# Shaping an antibody against a DUF493 protein

The target is a DUF493 domain-containing protein from Campylobacterota, or possibly one domain of it. Its binding site spans several strands and the helices beside them, mixing acidic, basic and nonpolar side chains.

Target sequence: MGCNNRSAVVQMEEEYMTLIIEYKDKEDRAVICDEIGKVEEEFGVHPEVMHKRNPNGGGSFTIEFADEIYVHSRIPGEFIEKVLNDLEIEQCDER

The starting binder is an antibody Fv: VH: EVQLVESGGGLIQPGGSLRLSCAASGLTGKNYAMSWVRQAPGKGLEWVSVIMYISSTDYADSVKGRFTISRDNSKNTLYLQMNSLRAEDTAVYYCARGERLGSSWGQGTLVTVSS VL: DIQMTQSPSSLSASVGDRVTITCQASQDIDLGINWYQQKPGKAPKLLIYDDIKRYTGVPSRFSGSGSGTDFTFTISSLQPEDIATYYCQQTDSFPYTFGQGTRLEIK

Computed backbone of the complex, before any changes:
């Protein structure tokens, strides 16, 4: 097992940031859900979050920092870094 | 204070098309996710579609491939393009702020699909 | 898709009664549910979110409870102005489905 069941994509633009986390089973879903809630509470922010379950048991969370209050703020980057670090999401090692 | 006003509803024959609009005002930042929710006469609520600011979208299975949600952020306006309309699409269509939390709703616009 | 089965479909009660409405989800709910009040000709009004949290300005007689697949909405002492249809909604996974509604009337 060279990679965990979780992967993520970060999009960074001048006026918004997006974190997309993909998972493959409901155990990871629960862990990611709890993490998002914890970091929201820690930072005092509630970005837009879209969640979708796939039929195969996997799914995705999309977290979007697009409100004007985030322009020139370090909060989106710090939020995303905290979530990825706590969930131990890294690129798989190349073969 | 958020105010949402829908328009574009009306009477249309099956197979026809309509475009609904939702004008939003009072939104700080203008960058919230927006949704369409419908209610057939005498029936319950159905969440139809969602669009996030950065153009991620999703749809209820019953409308997928026929309806298209979009937004024009310069006009603070949300749209629902409805094609290939069917009798079961007859409903009051509400726009709402947020993808999950329906704290702000418009008054709705009636779409009637009938021969 | 997650289905929400709401009970009862309709209910009559007297002013001052405790009213209980239930919703059952077809799958466990992780991200919570909402409860709405809808009066005829009006848009729905959010009362409870995240299972138990009252929205701003909602009277304390309205409450929510439950977890997993079983959720309950309670009006502790029914008032005349509470005549409405009530809906639950799962907010876990799109499409964010609603229960079929409970019509509440005063005897």
């Amino acid at each position: 097992m060279g990679c965990n069941n979780r992967s993520a994509v970060v999009q960074m633009e001048e006026e918004y940031m997006t974190l997309i986390i993909e998972y493959k089973d409901k155990e990871d879903r629960a862990v990611i859900c709890d993490e998002i809630g914890k970091v929201e509470e820690e930072f005092g922010v509630h970005p837009e979050v879209m969640h979708k379950r796939n039929p195969n048991g996997g799914g995705s969370f999309t977290i979007e920092f697009a409100d004007e209050i985030y322009v020139h703020s370090r909060i989106p980057g710090e939020f995303i870094e905290k979530v990825l670090n706590d969930l131990e999401i890294e690129q798989c090692d190349e073969r | 204070e958020v105010q949402l006003v829908e328009s574009g509803g009306g009477l249309i024959q099956p197979g026809g098309s309509l475009r609904l609009s939702c004008a939003a005002s009072g939104l700080t930042g203008k960058n919230y996710a927006m949704s369409w929710v419908r209610q057939a006469p005498g029936k319950g609520l159905e969440w139809v579609s969602v669009i996030m600011y950065i153009s991620s979208t999703d749809y209820a299975d019953s409308v997928k491939g026929r309806f298209t949600i979009s937004r024009d952020n310069s006009k603070n306006t949300l749209y629902l393009q409805m094609n290939s309309l069917r009798a079961e699409d007859t409903a009051v269509y509400y726009c709402a702020r947020g993808e999950r939390l329906g704290s702000s709703w418009g008054q709705g616009t009636l779409v009637t699909v009938s021969s | 898709d997650i289905q929400m089965t709401q009970s009862p479909s309709s209910l009559s009660a007297s002013v001052g009664d405790r009213v209980t409405i239930t919703c059952q989800a077809s799958q466990d709910i992780d991200l919570g549910i909402n409860w709405y009040q809808q009066k005829p000709g009006k848009a729905p009004k959010l009362l409870i979110y995240d299972d138990i949290k009252r929205y701003t300005g909602v009277p304390s007689r309205f409450s929510g409870s439950g977890s997993g697949t079983d959720f309950t909405f309670t009006i502790s002492s029914l008032q005349p102005e509470d005549i409405a249809t009530y809906y639950c909604q799962q907010t876990d996974s799109f499409p964010y489905t609603f229960g079929q509604g409970t019509r509440l009337e005063i005897k």

All structures and binding effects here come from computation rather than experiment. Numbering is sequential along each chain, and each design modifies the best one so far, called the working design.

## Heavy-chain G29→A and light-chain D28→G/D92→S

Q: True or false: heavy-chain G29→A with light-chain D28→G/D92→S is predicted to outperform the starting antibody.

A: False, it is predicted to underperform badly. Light-chain D28 and D92 originally hydrogen-bond to target R53 and H51, respectively, and D92 also forms a salt bridge with R53. Heavy-chain G29 only grazes the target. Losing the salt bridge may matter, but the variant cannot be placed reliably and no change is isolated.

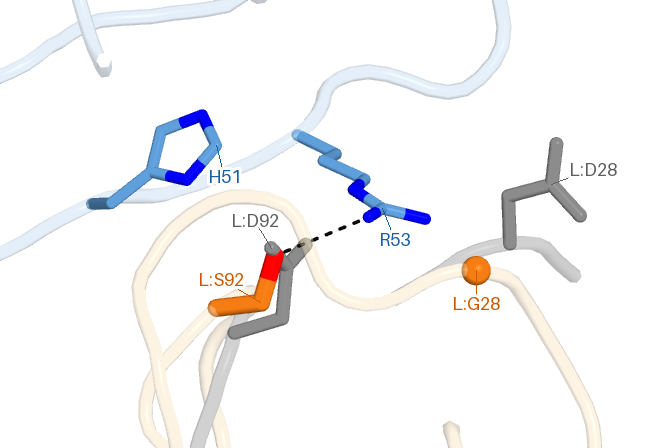
Light-chain D28→G/D92→S beside target H51 and R53, with old side chains gray, new ones orange and target residues blue. Only one of the repeated predictions is pictured each time, with dashes for its possible hydrogen bonds; the discussion ignores those that don't recur across predictions.

## Heavy-chain T28→I and light-chain D92→Y

Q: True or false: heavy-chain T28→I with light-chain D92→Y changes predicted binding very little.

A: False; predicted binding deteriorates sharply, leaving no dependable structure. Heavy-chain T28 originally just brushes target D67, so the likelier cause is light-chain Y92, a bulky, neutral residue that cannot pair charges with target R53.

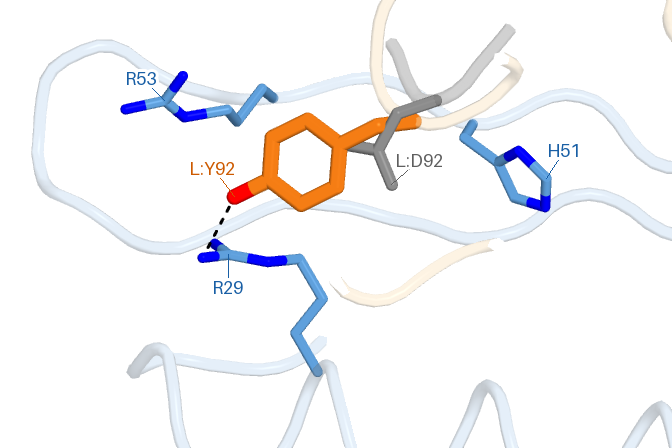
Light-chain D92→Y near target R29, H51 and R53.

## Heavy-chain V50→F/M52→N and light-chain D30→V

Q: Does heavy-chain V50→F/M52→N with light-chain D30→V enhance predicted affinity?

A: No, predicted affinity is diminished. Heavy-chain F50 and E99 gain packing against target M50, but heavy-chain N52 gives up methionine's packing on target E48, M50 and E64. Neighboring Y53 loses its backbone hydrogen bond to target E64. Light-chain V30 trades a salt bridge with target R29 for packing along that helix. The new packing apparently fails to cover the losses.

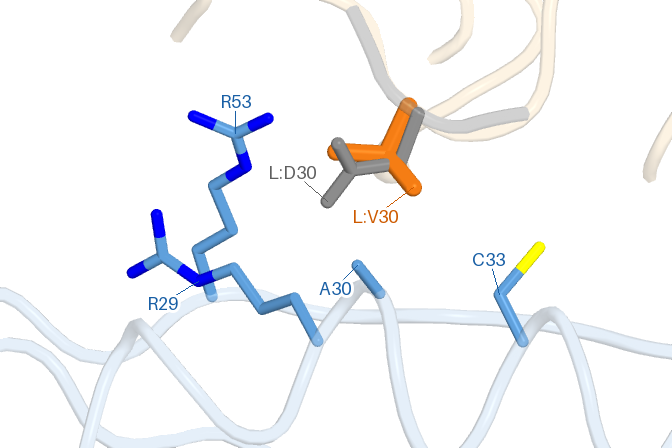
Light-chain D30→V with target R29, A30, C33 and R53.

## Heavy-chain M52→K

Q: In the model, does heavy-chain M52→K tighten or loosen the complex?

A: It loosens the modelled complex greatly, and no trustworthy arrangement emerges. Methionine lies against target E48, M50 and E64. Lysine might seem a natural partner for two glutamates, but partly burying its charge may cost more than they repay.

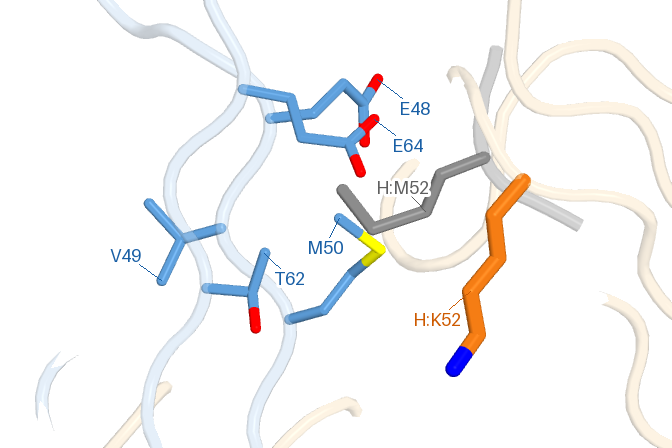
Heavy-chain M52→K among target E48, M50 and E64.

## Heavy-chain N31→Y and light-chain D92→V/S93→W

Q: True or false: heavy-chain N31→Y with light-chain D92→V/S93→W is expected to outperform the working design.

A: False, it is expected to fall far short. Light-chain V92 cannot keep the salt bridge to target R53, and W93 adds bulk where serine fits against target H51 and R53. Heavy-chain Y31 enlarges a marginal contact residue. With the variant's placement uncertain, any of these could contribute.

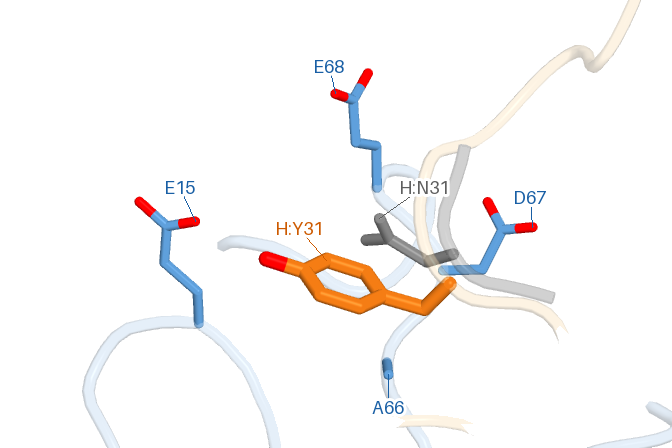
Heavy-chain N31→Y laid onto the earlier design's pose, near target E15, A66, D67 and E68.

## Heavy-chain G29→V/I54→S and light-chain S93→N

Q: True or false: heavy-chain G29→V/I54→S with light-chain S93→N hardly alters computed binding.

A: False; computed binding deteriorates severely. Originally, heavy-chain I54 rests on target Y16 and E64, and light-chain S93 on target H51 and R53. Heavy-chain G29 has little contact, though replacing flexible glycine with branched valine could strain its loop. The new structure is too uncertain to identify a cause.

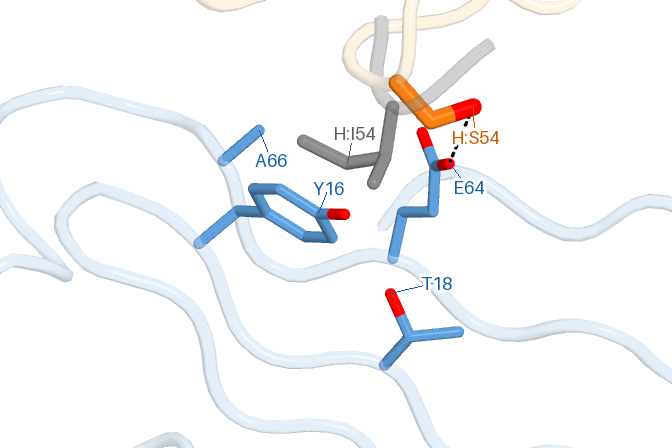
Heavy-chain I54→S near target Y16, T18, E64 and A66.

## Heavy-chain Y32→L/V50→N/M52→W

Q: Does heavy-chain Y32→L/V50→N/M52→W show enhanced affinity in the model?

A: No, modelled affinity is diminished. On the heavy chain, L32 swaps a hydrogen bond to target D67 for packing on A66, N50 finds no steady partner, and W52 keeps only target M50 of methionine's partners. Light-chain K53 gains a salt bridge to target E41 and light-chain F94 meets target K52, seemingly without making up the difference.

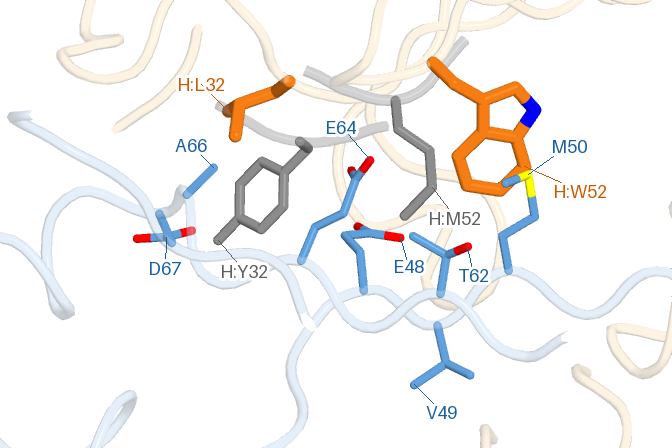
Heavy-chain Y32→L/M52→W with target E48, M50, E64, A66 and D67.

## Light-chain F94→D

Q: Does light-chain F94→D tighten or loosen the modelled complex?

A: Neither; predicted binding is about the same. Both residues make a backbone-to-backbone hydrogen bond with target H51, which may explain why such different side chains are tolerated. Light-chain Y96 adds a bond to that histidine's backbone without evident benefit. F94 stays.

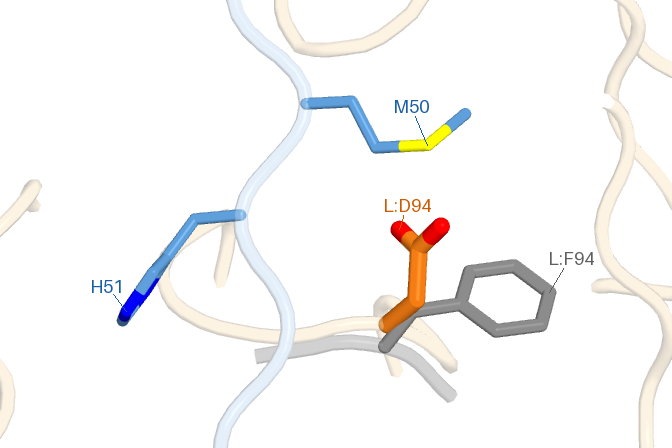
Light-chain F94→D beside target M50 and H51.

## Heavy-chain M52→L/D58→Y/E99→N

Q: True or false: heavy-chain M52→L/D58→Y/E99→N is predicted to outperform the working design.

A: False, the two are predicted to roughly tie. Heavy-chain N99 gains a hydrogen bond to target E48, but heavy-chain L52 contacts only target M50, and heavy-chain Y58 forfeits the salt bridge to target K52. Elsewhere, a salt bridge to target R53 appears while backbone hydrogen bonds to E64 and H51 disappear. Gains and losses plausibly cancel, and the starting antibody remains the working design.

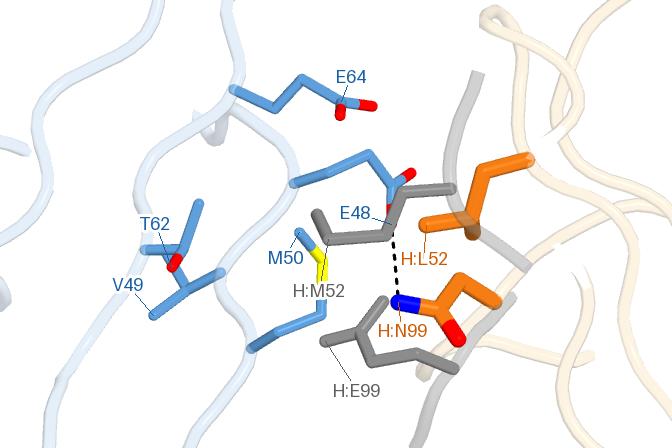
Heavy-chain M52→L/E99→N near target E48, V49, M50 and E64.

## Heavy-chain N31→Y

Q: True or false: heavy-chain N31→Y alone changes predicted binding very little.

A: False; predicted binding deteriorates. Asparagine skims target A66 and D67, whereas tyrosine presses against both and E68. The added contact does not explain the decline, though the ring might shield those acids from water without offering a hydrogen bond in return.

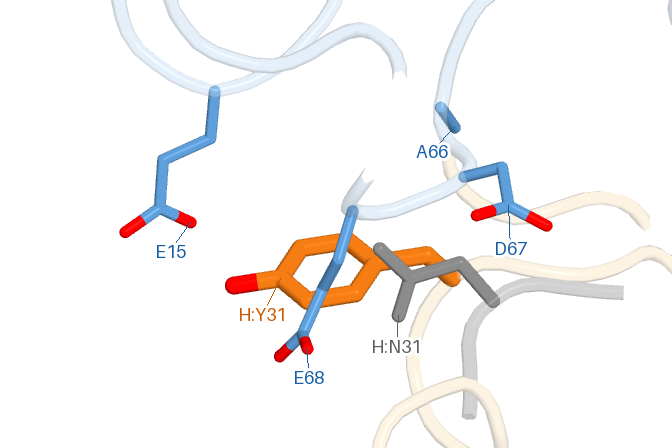
Heavy-chain N31→Y with target E15, A66, D67 and E68.

## Heavy-chain I54→S

Q: Does heavy-chain I54→S alone enhance computed affinity?

A: Yes, computed affinity is enhanced. Serine keeps the packing on target Y16 and the backbone hydrogen bond to E64, and adds a side-chain bond to that glutamate. A hydroxyl probably suits the carboxylate better than isoleucine's hydrocarbon does. The earlier setback involving this change therefore likely reflects its companions. S54 enters the working design.

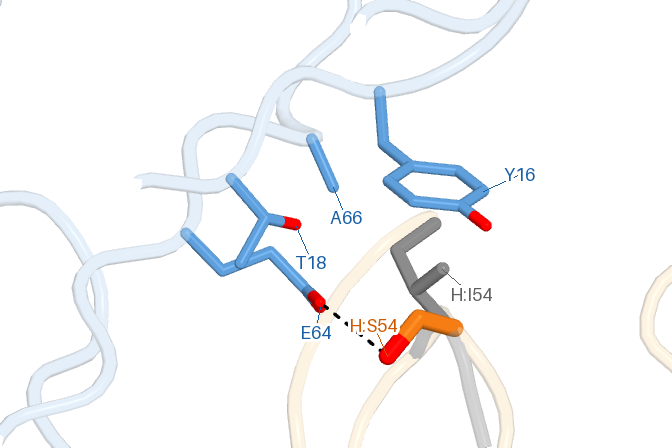
Heavy-chain I54→S beside target Y16, T18, E64 and A66.

## Heavy-chain R100→K

Q: In the model, does heavy-chain R100→K tighten or loosen the complex?

A: Neither; modelled binding is essentially unchanged. Both residues are positive and make only glancing contact with target V49. Heavy-chain D58 loses packing against target K52 at no apparent cost. R100 is retained.

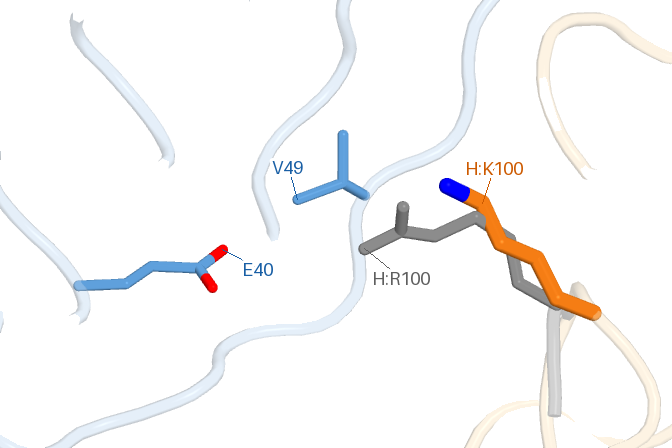
Heavy-chain R100→K near target E40 and V49.

## Heavy-chain N31→S/Y53→I/E99→N

Q: True or false: heavy-chain N31→S/Y53→I/E99→N is expected to outperform the working design.

A: True, it is expected to bind better. Heavy-chain S31 exchanges contacts with target A66 for a hydrogen bond to E68 and packing on I69. Heavy-chain I53 gives up tyrosine's bond to target E15 but settles against E48 and E64. Heavy-chain N99 removes a negative charge near target E48 and makes a backbone hydrogen bond to it, while still bonding to V49.

Nearby, heavy-chain K30 gains a salt bridge to target E15, heavy-chain Y32 meets target I69, and heavy-chain A33 bonds to target E48. Reduced repulsion and a closer loop fit may both help, so no single change gets the credit. All three are carried forward.

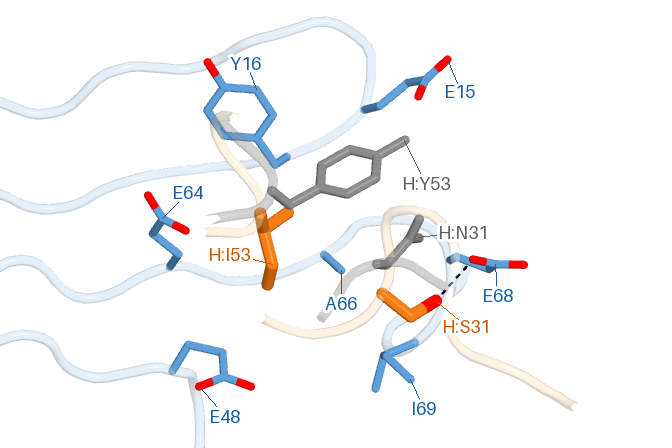
Heavy-chain N31→S/Y53→I with target E15, Y16, E48, E64, E68 and I69.

## Light-chain L31→V

Q: True or false: light-chain L31→V makes little difference to predicted binding.

A: False; predicted binding deteriorates steeply. The shorter valine still reaches target C33 and F61 but loses H51. Across the interface, heavy-chain K30 and S31 lose their interactions with target E15, E68 and I69, suggesting that this small trim shifts how the whole antibody sits.

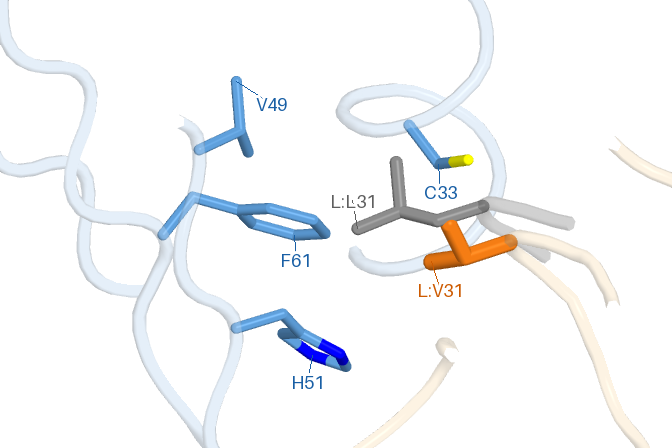
Light-chain L31→V among target C33, V49, H51 and F61.

## Light-chain L31→R/Y49→F

Q: Does light-chain L31→R/Y49→F enhance predicted affinity over the working design?

A: Yes, predicted affinity is enhanced. Light-chain R31 leaves target C33, H51 and F61 to lie against G37 and form a salt bridge with E40 on the helix. In the light-chain framework, F49 rests against target H46, which tyrosine scarcely reaches. Light-chain D28 also gains a salt bridge to target K26.

Both arginine and valine lose target H51, so that loss alone seems not to decide the outcome. Arginine's reach and charge may compensate, though its effect is not separated from phenylalanine's. Both changes join the working design.

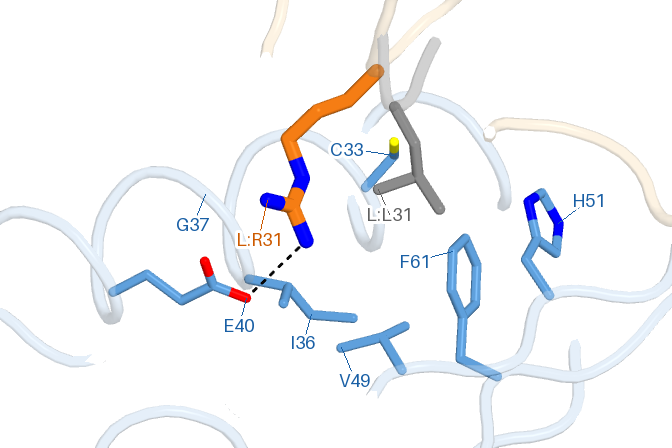
Light-chain L31→R with target C33, G37, E40, H51 and F61.

## Heavy-chain A33→F

Q: Does heavy-chain A33→F tighten or loosen the computed complex?

A: It loosens the computed complex considerably. Alanine nestles against target E48 and makes a backbone hydrogen bond to it, whereas phenylalanine engages M50 and E64. New salt bridges form to target D67 and E40, but heavy-chain S31 and Y32 lose their hold on the target's E68 and I69 patch. The ring probably forces the loop out of place, and A33 stays.

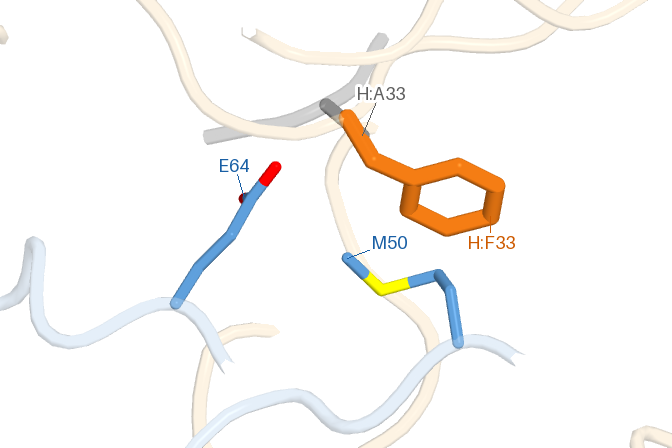
Heavy-chain A33→F near target M50 and E64, with the old binder laid onto the new pose.

## The final design

The best design combines heavy-chain N31→S/Y53→I/I54→S/E99→N with light-chain L31→R/Y49→F. It is predicted to bind far better than the starting antibody, and its interface is modelled with confidence.

Final sequence: VH: EVQLVESGGGLIQPGGSLRLSCAASGLTGKSYAMSWVRQAPGKGLEWVSVIMISSSTDYADSVKGRFTISRDNSKNTLYLQMNSLRAEDTAVYYCARGNRLGSSWGQGTLVTVSS VL: DIQMTQSPSSLSASVGDRVTITCQASQDIDRGINWYQQKPGKAPKLLIFDDIKRYTGVPSRFSGSGSGTDFTFTISSLQPEDIATYYCQQTDSFPYTFGQGTRLEIK

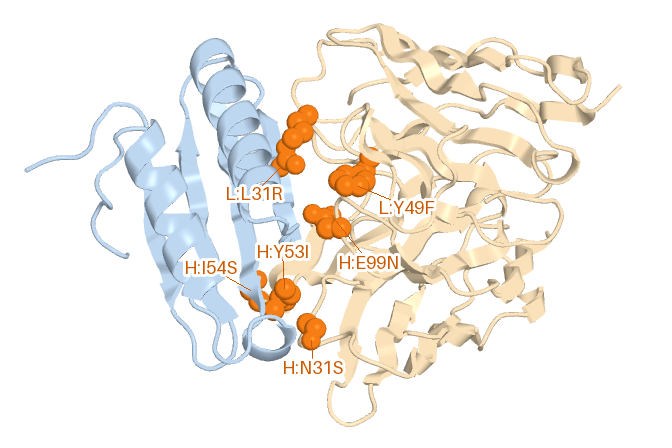
The whole final complex, with the target pale blue, the binder pale orange and side chains that differ from the start as orange spheres.

## What this target wants

Along the target's acidic strands, the predictions favor compact, neutral heavy-chain residues: S54 to hydrogen-bond with target E64, and a small A33 against target E48. Heavy-chain S31, I53 and N99 are favored as a group, combining hydrogen bonds and packing with less charge repulsion. Heavy-chain position 52 appears to prefer a medium-sized nonpolar side chain over target M50, either methionine or, less certainly, leucine.

On the light chain, the predictions favor complementary charges: D28, D30 and D92 facing target K26, R29 and R53, respectively, and R31 reaching target E40, accompanied by light-chain F49 on target H46. Every design that replaces light-chain D92 fares far worse, although each carries other changes too. Light-chain position 94 bonds through its backbone and accepts either phenylalanine or aspartate.

The predictions argue against lysine at heavy-chain 52, large rings at heavy-chain 31 and 33, and valine at light-chain 31. Extra contact alone is a poor guide: the favored side chains meet the target's polar groups while leaving neighboring loops in place.